# Designing a minibinder for a CopG-family protein

The starting design is a minibinder of 74 residues, with a helix near its N terminus followed by several strands. How it sits is uncertain, since the modelling cannot place it reliably on its target, a CopG-family ribbon-helix-helix protein from a Desulfurococcaceae archaeon.

Target sequence, possibly one domain of the protein: MCGKFGIYVPEDLMRELEECMKSLGVRNKSLVIREALRLFISEHKWRAGGPILGVISVVYDHEVRGVDAKLTDIQHDYLNEIISALHIHVDRRNCMLILALKGRFRTSEQSLEGDH

Starting design: DVAALVASLAEFAAEARRRNDDDDAGIRAAAAVIKIGDRIITARFVYVYDGDGNEVEVDFYDDDGNLIYRLRVQ

Predicted complex (target, then binder):
Amino acid sequence: MCGKFGIYVPEDLMRELEECMKSLGVRNKSLVIREALRLFISEHKWRAGGPILGVISVVYDHEVRGVDAKLTDIQHDYLNEIISALHIHVDRRNCMLILALKGRFRTSEQSLEGDH
Amino acid sequence: DVAALVASLAEFAAEARRRNDDDDAGIRAAAAVIKIGDRIITARFVYVYDGDGNEVEVDFYDDDGNLIYRLRVQ
């Protein structure tokens, strides 16, 4: 099944595209866009899921009502993914929560549809 | 699932910003560095409002700086 659709490209990005096309000797914008889409789709297929190791950092004002409790609730919901948690007091109000992570990275839609 | 964790943090940040103009939920910034296989992926929280009501987006970049995945909270 083939399809057609329109896109908006900001002026500065369009200029950059046209400059690249001149440099490469390419005149067909549709061809360039198809190749860009091909690369995007390929990257998504390969890297949208799989085992991961990573770090998330969150900077927050711990004196805001409920923020500590909510962050704690979120951590409890993902105990299997969290290797370690580190709390850093930057100053009187600002804290940094650093979570060391393991597990799988899947899009939220993949989780809802059940996975392989 | 790490993507679900990231989504939960993003949803909390978006809800808090909408709820309180002078005293938000306290989330100031968030970032992630994730290794998948031999690649390093970074994530940035971006606050976006569009016609579909999206309020926060997490953008994932590869080690060349290319945007490779966009997680939207709605």

All structures and binding effects here are computed predictions, not experimental findings. Each step makes one or more replacements in the reference, the best design so far. Replacements always belong to the binder, and the target's residues are marked as such.

## Step 1: A32V + K35F + Y69H

Problem: With A32V + K35F + Y69H, is predicted binding tightened or loosened?

Solution: Seemingly neither, so the starting design remains the reference. In the variant's first strand, Val32 rests on target Ile56, and Phe35 meets target Leu53 through packing and a backbone hydrogen bond. His69, in the fourth strand, hydrogen-bonds to target Glu43 and the Thr107 backbone. These plausible contacts bring no gain, and the reference offers no reliable pose for comparison.

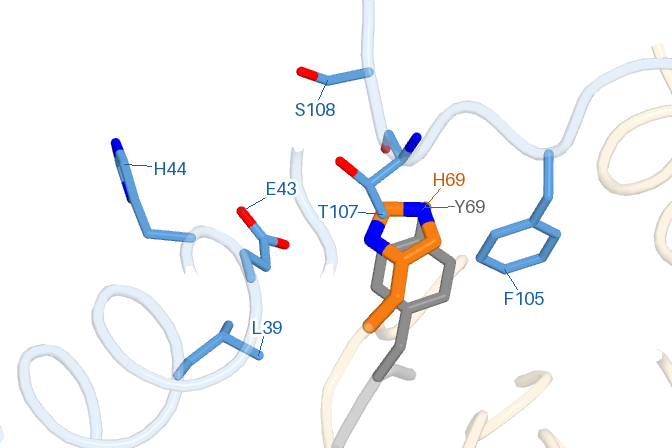
Y69H is shown with the old side chain in gray, the new one in orange, and target residues including Glu43, Phe105 and Thr107 in blue. Throughout, dashed lines are the polar contacts of just the one model drawn; the text counts only contacts that most of the models share.

## Step 2: I34L

Problem: Does I34L make the design a weaker binder in the model?

Solution: Not weaker; it is predicted to be much stronger. The binder now settles into a defined position, with first-strand Leu34 against target Ile52 and Gly54. Leucine is as large and hydrophobic as isoleucine but branches farther from the backbone, so shape probably explains the better fit to this target strand. I34L is carried forward.

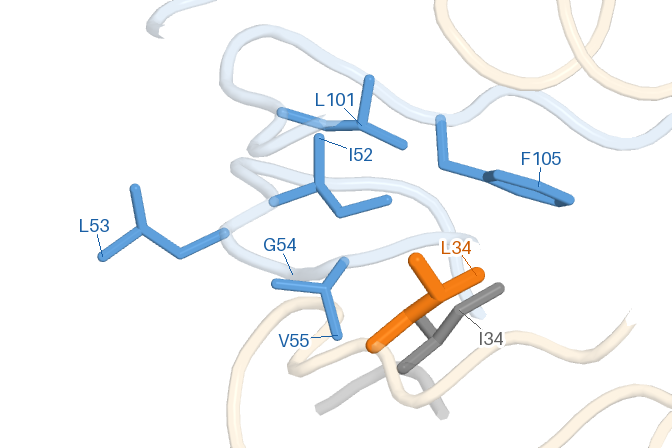
I34L is shown with target residues including Ile52, Gly54 and Phe105.

## Step 3: A29E + N66R

Problem: How would you describe the predicted impact of A29E + N66R on binding?

Solution: Positive, most likely. In the first strand, Glu29 keeps alanine's backbone hydrogen bond to target Val59 and adds packing against it. Loop residue Asn66 has no lasting partner, whereas Arg66 forms a salt bridge with target Glu35, though near the like-charged target Arg38. Binder Ile36 also gains target Gly50, while Leu34 leaves target Gly54. Either replacement could be responsible, and both join the reference.

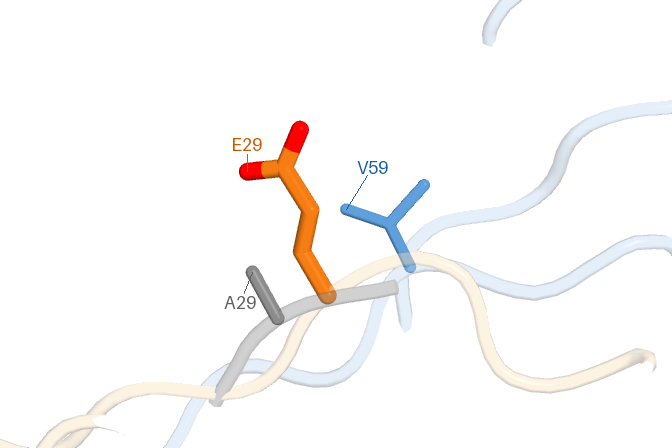
A29E is shown beside target Val59.

## Step 4: R28K + E29R

Problem: Does R28K + E29R tighten or loosen modelled binding?

Solution: It loosens it, by the look of it, and the reference stays. Both first-strand positions keep their backbone bonds to target Val59. Lys28 still hydrogen-bonds to target Asn94 but loses arginine's salt bridge and packing with target Asp61. That loss may matter, as may the charge reversal at 29, and this pair cannot separate them.

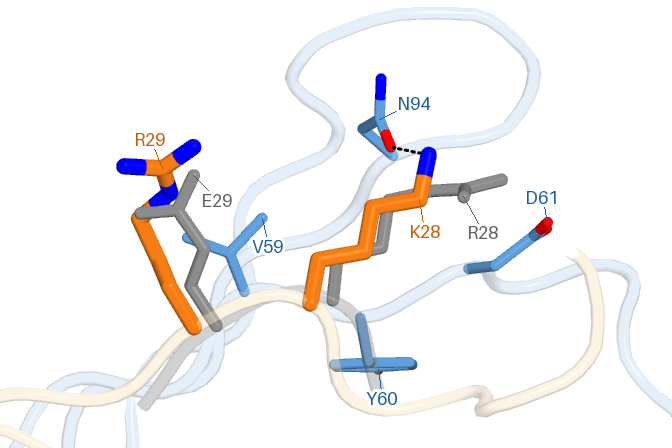
R28K + E29R is shown with target Val59, Tyr60, Asp61 and Asn94.

## Step 5: A31V

Problem: Is the design expected to bind more weakly with A31V?

Solution: Not more weakly, just about equally in the model, so Ala31 stays. Alanine and valine make the same backbone hydrogen bond to target Ser57. Valine generally suits strands, but its extra carbons find nothing to pack against on the target.

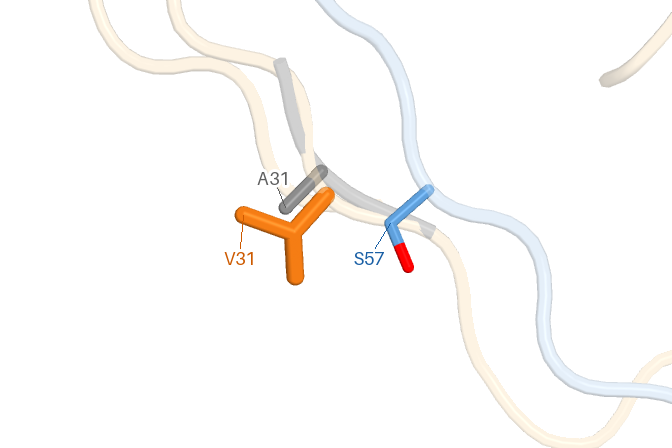
A31V is shown beside target Ser57.

## Step 6: V2K + R39P + I68Q

Problem: What is the computed impact of V2K + R39P + I68Q on binding?

Solution: Strongly negative, most likely, and the variant is dropped. It can no longer be placed reliably. In the reference, helix residue Val2 nestles among target Ile52, Glu81, Leu101 and Phe105, while strand residues Arg39 and Ile68 lean on target Lys45 and Trp46 respectively. Two hydrophobic contacts receive polar side chains, and proline removes a backbone hydrogen-bond donor from the second strand. Any of these could be costly.

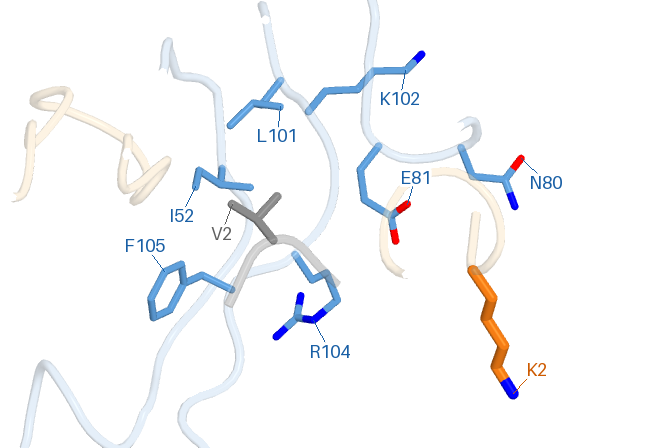
V2K is shown with the variant overlaid on the reference pose, near target Ile52, Glu81, Leu101 and Phe105.

## Step 7: G26R + F45L + F60W

Problem: With G26R + F45L + F60W, is predicted binding tighter or looser?

Solution: Far looser, by the look of it, so none is kept. Loop residue Arg26 retains the backbone bond to target Asp61 and adds target Val67. In the second and third strands, however, the smaller Leu45 loses target Ile56, and the larger Trp60 loses target Trp46 and Phe105. Binder Ile27 also leaves target Leu71. The two phenylalanines may be well sized for their places.

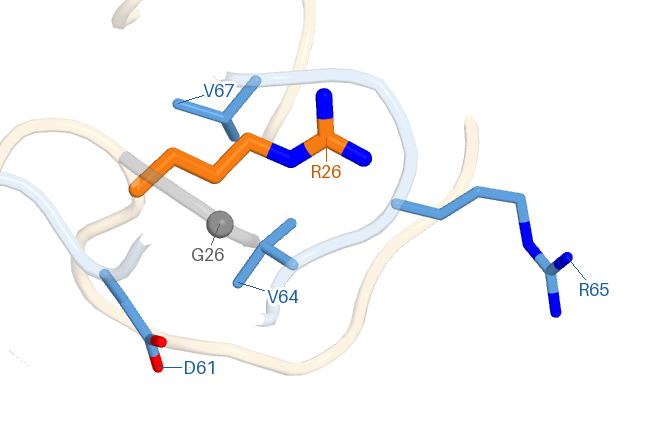
G26R is shown with target Asp61, Val64, Arg65 and Val67.

## Step 8: A31L + G37F

Problem: Would A31L + G37F weaken binding in the model?

Solution: Yes, predicted binding is much weaker, and the reference stands. The variant has no dependable placement. In the reference, strand residue Ala31 and loop residue Gly37 bond through their backbones to target Ser57 and Pro51 respectively. Phenylalanine may crowd the loop or forbid a bend that glycine allows, although Leu31 could also contribute.

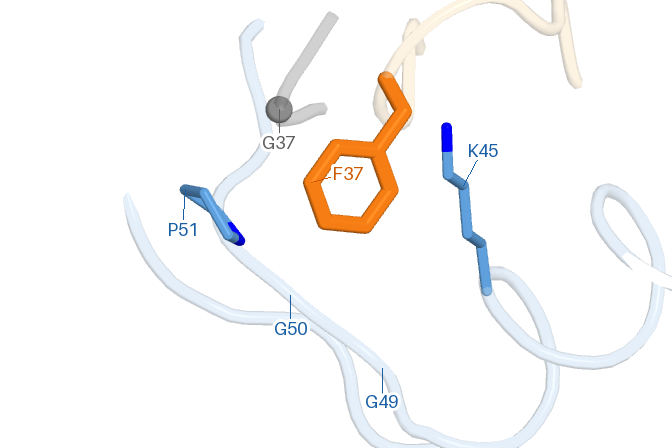
G37F is shown with target Lys45, Gly49, Gly50 and Pro51.

## Step 9: K35R

Problem: How would you describe the expected effect of K35R on binding?

Solution: Negligible, most likely, so Lys35 stays. Arginine preserves both the positive charge and the backbone hydrogen bond to target Leu53, while neighbouring binder Ile36 slips off target Gly50. This strand position appears to work through its backbone.

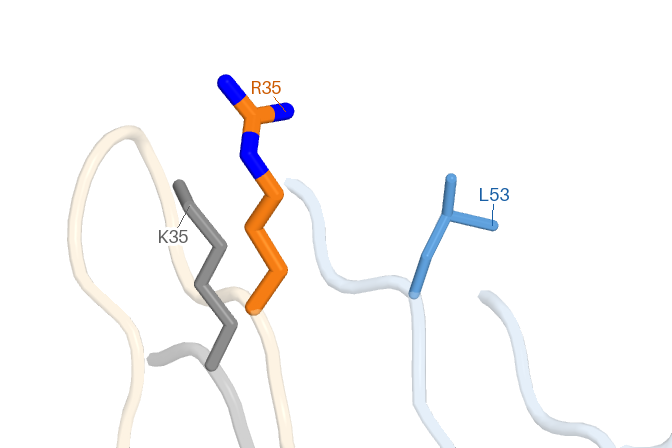
K35R is shown beside target Leu53.

## Step 10: F60Y + D62N

Problem: Is computed binding tightened or loosened by F60Y + D62N?

Solution: Loosened, it appears, and neither is kept. Tyr60 still lies against target Trp46 and Phe105, and loop residue Asn62 gives up only a glancing contact with target Ser42. Elsewhere, binder Ile27 loses target Leu71 and binder Phe45 loses target Ile56. The cost may be an indirect shift in packing, since the edited sites explain little.

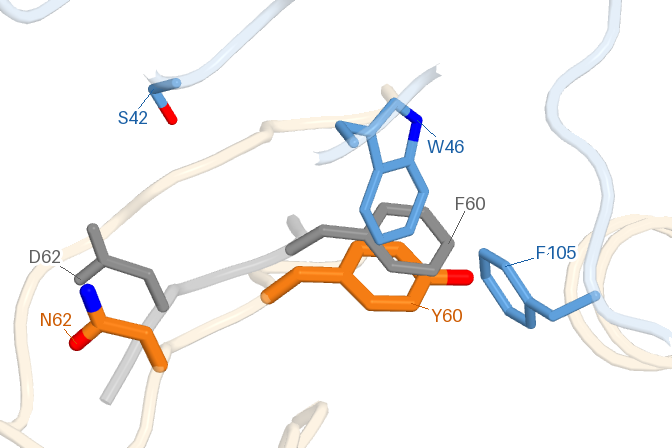
F60Y + D62N is shown with target Ser42, Trp46 and Phe105.

## Step 11: G26P + I36M + G53V

Problem: Does G26P + I36M + G53V give a weaker predicted binder?

Solution: Not weaker; stronger, in fact, according to the model. Pro26 keeps the backbone bond to target Asp61, adds packing on target Val64 and may stiffen the loop before the first strand. Met36 retains isoleucine's contacts with target Trp46, Gly49, Gly50 and Ile52, but not Phe105. Val53 makes no lasting target contact, though it may stabilize the third strand.

Binder Tyr69 gains target Thr107, while binder Leu34 leaves target Ile52 and binder Gly37 loses its bond to target Pro51. No single replacement can take the credit, and all three enter the reference.

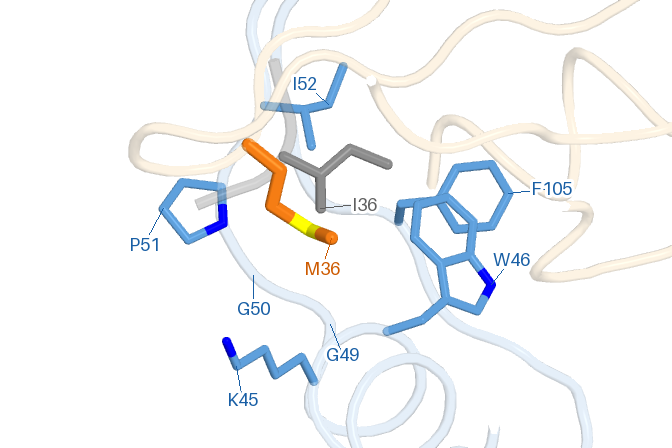
I36M is shown with target residues including Trp46, Gly49, Gly50 and Ile52.

## Step 12: F12G + P26I

Problem: What impact is F12G + P26I predicted to have on binding?

Solution: A strongly negative one, most likely, so the reference is unchanged. Helix residue Phe12 covers target Val67, Lys70, Leu71 and Ile74, whereas Gly12 only grazes target Lys70. Ile26 keeps proline's contacts and adds target Val67, and binder Glu15 gains a salt bridge to target Lys70. These apparently cannot make up for losing a large hydrophobic ring, and glycine may also destabilize the helix.

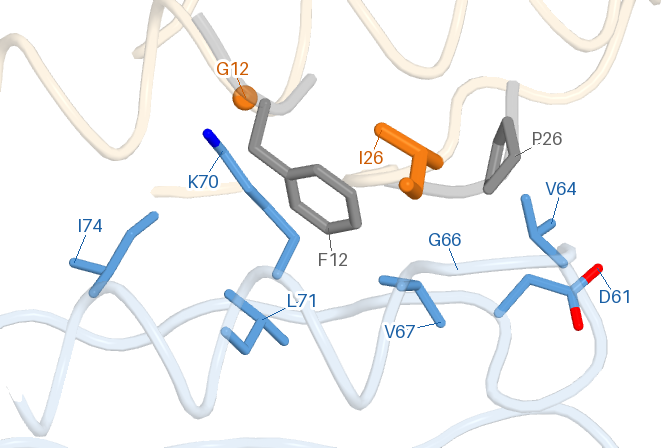
F12G + P26I is shown with target residues including Val64, Val67, Lys70, Leu71 and Ile74.

## Step 13: A30Q + A31Q

Problem: With A30Q + A31Q, does modelled binding tighten or loosen?

Solution: It seems to loosen, and both alanines stay. Gln30 still touches target Val58 and Gln31 still bonds to the target Ser57 backbone. The binder's helix gains some packing, but its Phe45 loses target Ile56. A long polar side chain may sit poorly against valine, although the contacts give no clear explanation.

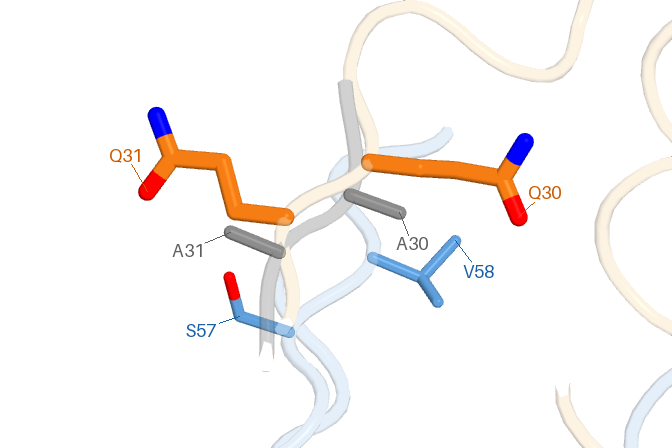
A30Q + A31Q is shown with target Ser57 and Val58.

## Step 14: L9Y + F12Y

Problem: Is the design predicted to be a weaker binder with L9Y + F12Y?

Solution: Yes, a weaker predicted binder, and it is set aside. In the helix, Tyr9 trades leucine's contact with target Ile56 for target Leu71, Leu97 and Leu99, and hydrogen-bonds to the target Leu71 backbone. Tyr12 loses target Ile74. Binder Phe45 and Phe60 also lose target Ile56 and Trp46 respectively. Added bulk and hydroxyl groups may disturb this largely nonpolar interface despite the new contacts.

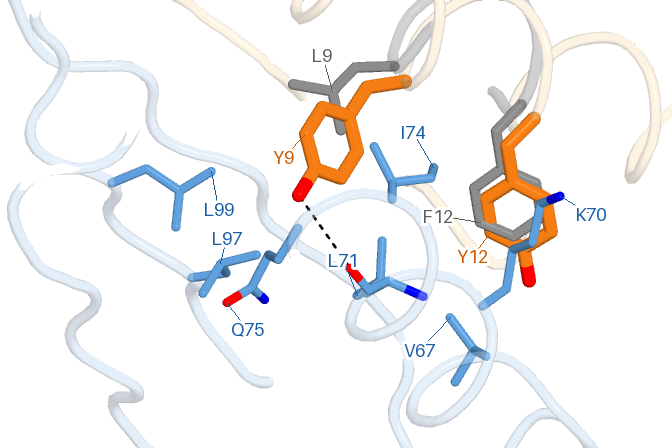
L9Y + F12Y is shown with target residues including Leu71, Ile74, Leu97 and Leu99.

## Step 15: R28N + A30G

Problem: How would you describe the modelled impact of R28N + A30G on binding?

Solution: Very negative, most likely, and the reference holds. Arg28 bonds to the target Val59 backbone, packs on target Tyr60, pairs with target Asp61 and hydrogen-bonds to target Asn94. The short, neutral Asn28 merely brushes this site, and Gly30 loses alanine's firm contact with target Val58. Binder Pro26 also lets go of target Asp61 and Val64, suggesting that this end of the strand peels away.

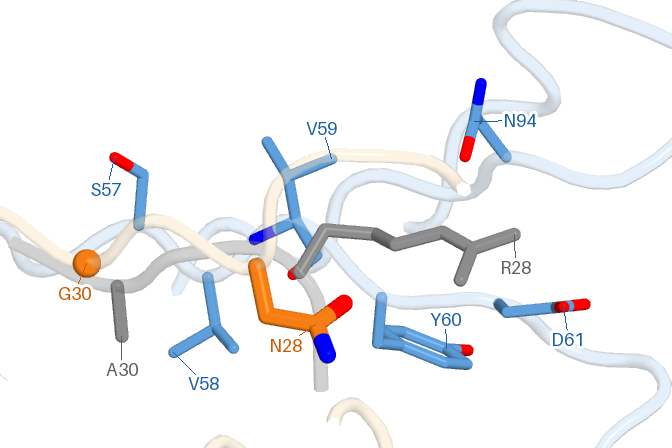
R28N + A30G is shown with target residues including Val58, Val59, Asp61 and Asn94.

## Step 16: A3D + E29Q

Problem: Does A3D + E29Q tighten or loosen predicted binding?

Solution: Seemingly neither, so the pair is not adopted. Early in the helix, Asp3 keeps alanine's contact with target Phe105 and gains a hydrogen bond to the target Arg106 backbone. Binder Asp1 loses its own bond to that backbone and forms a salt bridge with the same arginine, but nears the like-charged target Glu81. These exchanges may cancel. Gln29 keeps the backbone bond to target Val59.

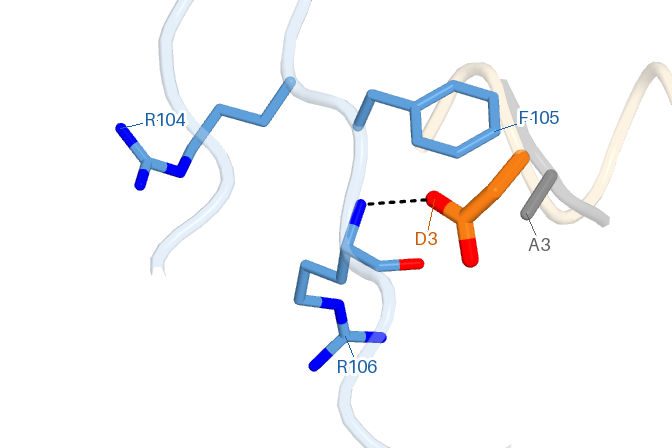
A3D is shown with target Arg104, Phe105 and Arg106.

## Step 17: E29V

Problem: Does E29V make for a weaker binder in the model?

Solution: Not weaker, just equivalent as predicted, and Glu29 stays. Valine makes the same backbone bond to target Val59. This isolated replacement suggests that the negative charge at 29 is dispensable.

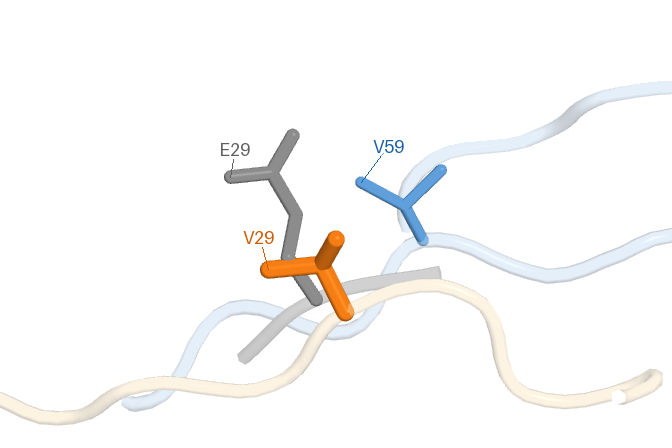
E29V is shown beside target Val59.

## Step 18: R28K + E29D + M36F

Problem: What is the expected impact of R28K + E29D + M36F on binding?

Solution: Negligible, most likely, so the reference is retained. Lys28 keeps target Val59 and Tyr60 but loses target Asp61 and Asn94, while Asp29 preserves its backbone bond. Phe36 holds methionine's contacts and adds target Lys45. The ring may offset a loss at 28, or lysine may simply be tolerable here. Either way, step 4 does not establish that the Asp61 salt bridge is essential.

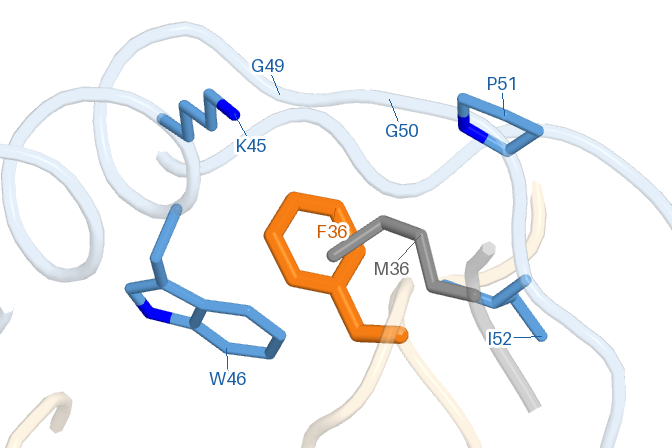
M36F is shown with target residues including Lys45, Trp46, Gly49 and Ile52.

## Step 19: R28I + A31M + F45A

Problem: With R28I + A31M + F45A, is computed binding tightened or loosened?

Solution: Greatly loosened, by the look of it, and the variant is dropped. Ile28 holds none of arginine's contacts, even the backbone bond, and Ala45 no longer reaches target Ile56. Met31 still bonds to target Ser57. The start of the binder also loses contacts with target Tyr78, Phe105 and Arg106. Positions 28 and 45 are the likelier causes, though neither is isolated.

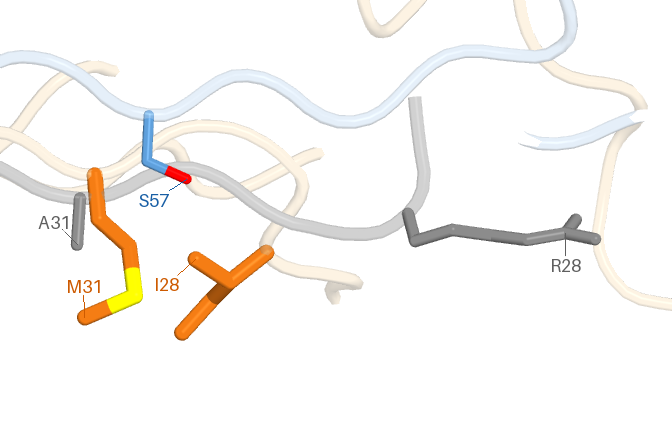
R28I + A31M is shown near target Ser57, with the previous binder overlaid on the new pose.

## The final design

The best design is the reference from step 11, carrying G26P + A29E + I34L + I36M + G53V + N66R. It has a confidently modelled interface and is predicted to bind far better than the start.

Final design: DVAALVASLAEFAAEARRRNDDDDAPIREAAAVLKMGDRIITARFVYVYDGDVNEVEVDFYDDDGRLIYRLRVQ

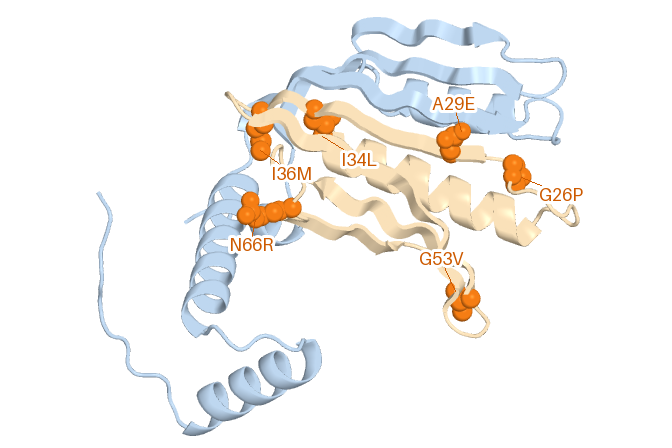
The whole final complex is shown with the target in pale blue, the binder in pale orange and the side chains that differ from the start as orange spheres.

## What this target wants from a binder

The predictions favor a binder strand paired with target Leu53 through Asp61, using backbone hydrogen bonds from binder positions 26, 28, 29, 31, 33 and 35. Single replacements at 29, 31 and 35 change little. Side-chain shape matters at 34, where leucine gives the only large gain and finally rests on target Phe105. Position 28 appears to prefer a long, positive side chain near target Asp61, with alanine at 30 against target Val58.

Hydrophobic packing flanks this strand. On the binder's helix, the models favor Val2 near target Ile52 and Phe105, Leu9 on target Ile56 and Ile74, and Phe12 against the target helix around Leu71, while Ala4, Leu5 and Ser8 meet target Tyr78. Binder Phe45 covers target Ile56, and Met36, Ile41, Phe60, Ile68 and Tyr69 gather around target Trp46. Pro26 near target Val64 and Arg66 opposite target Glu35 are favored as parts of successful combinations.

The predictions discourage polar replacements at 2 and 68, tyrosines at 9 and 12, glycine at 12 or 30, short neutral residues at 28, bulk at 37, proline at 39, and changes to Phe45 or Phe60. These warnings all come from combined replacements, so each remains an inference.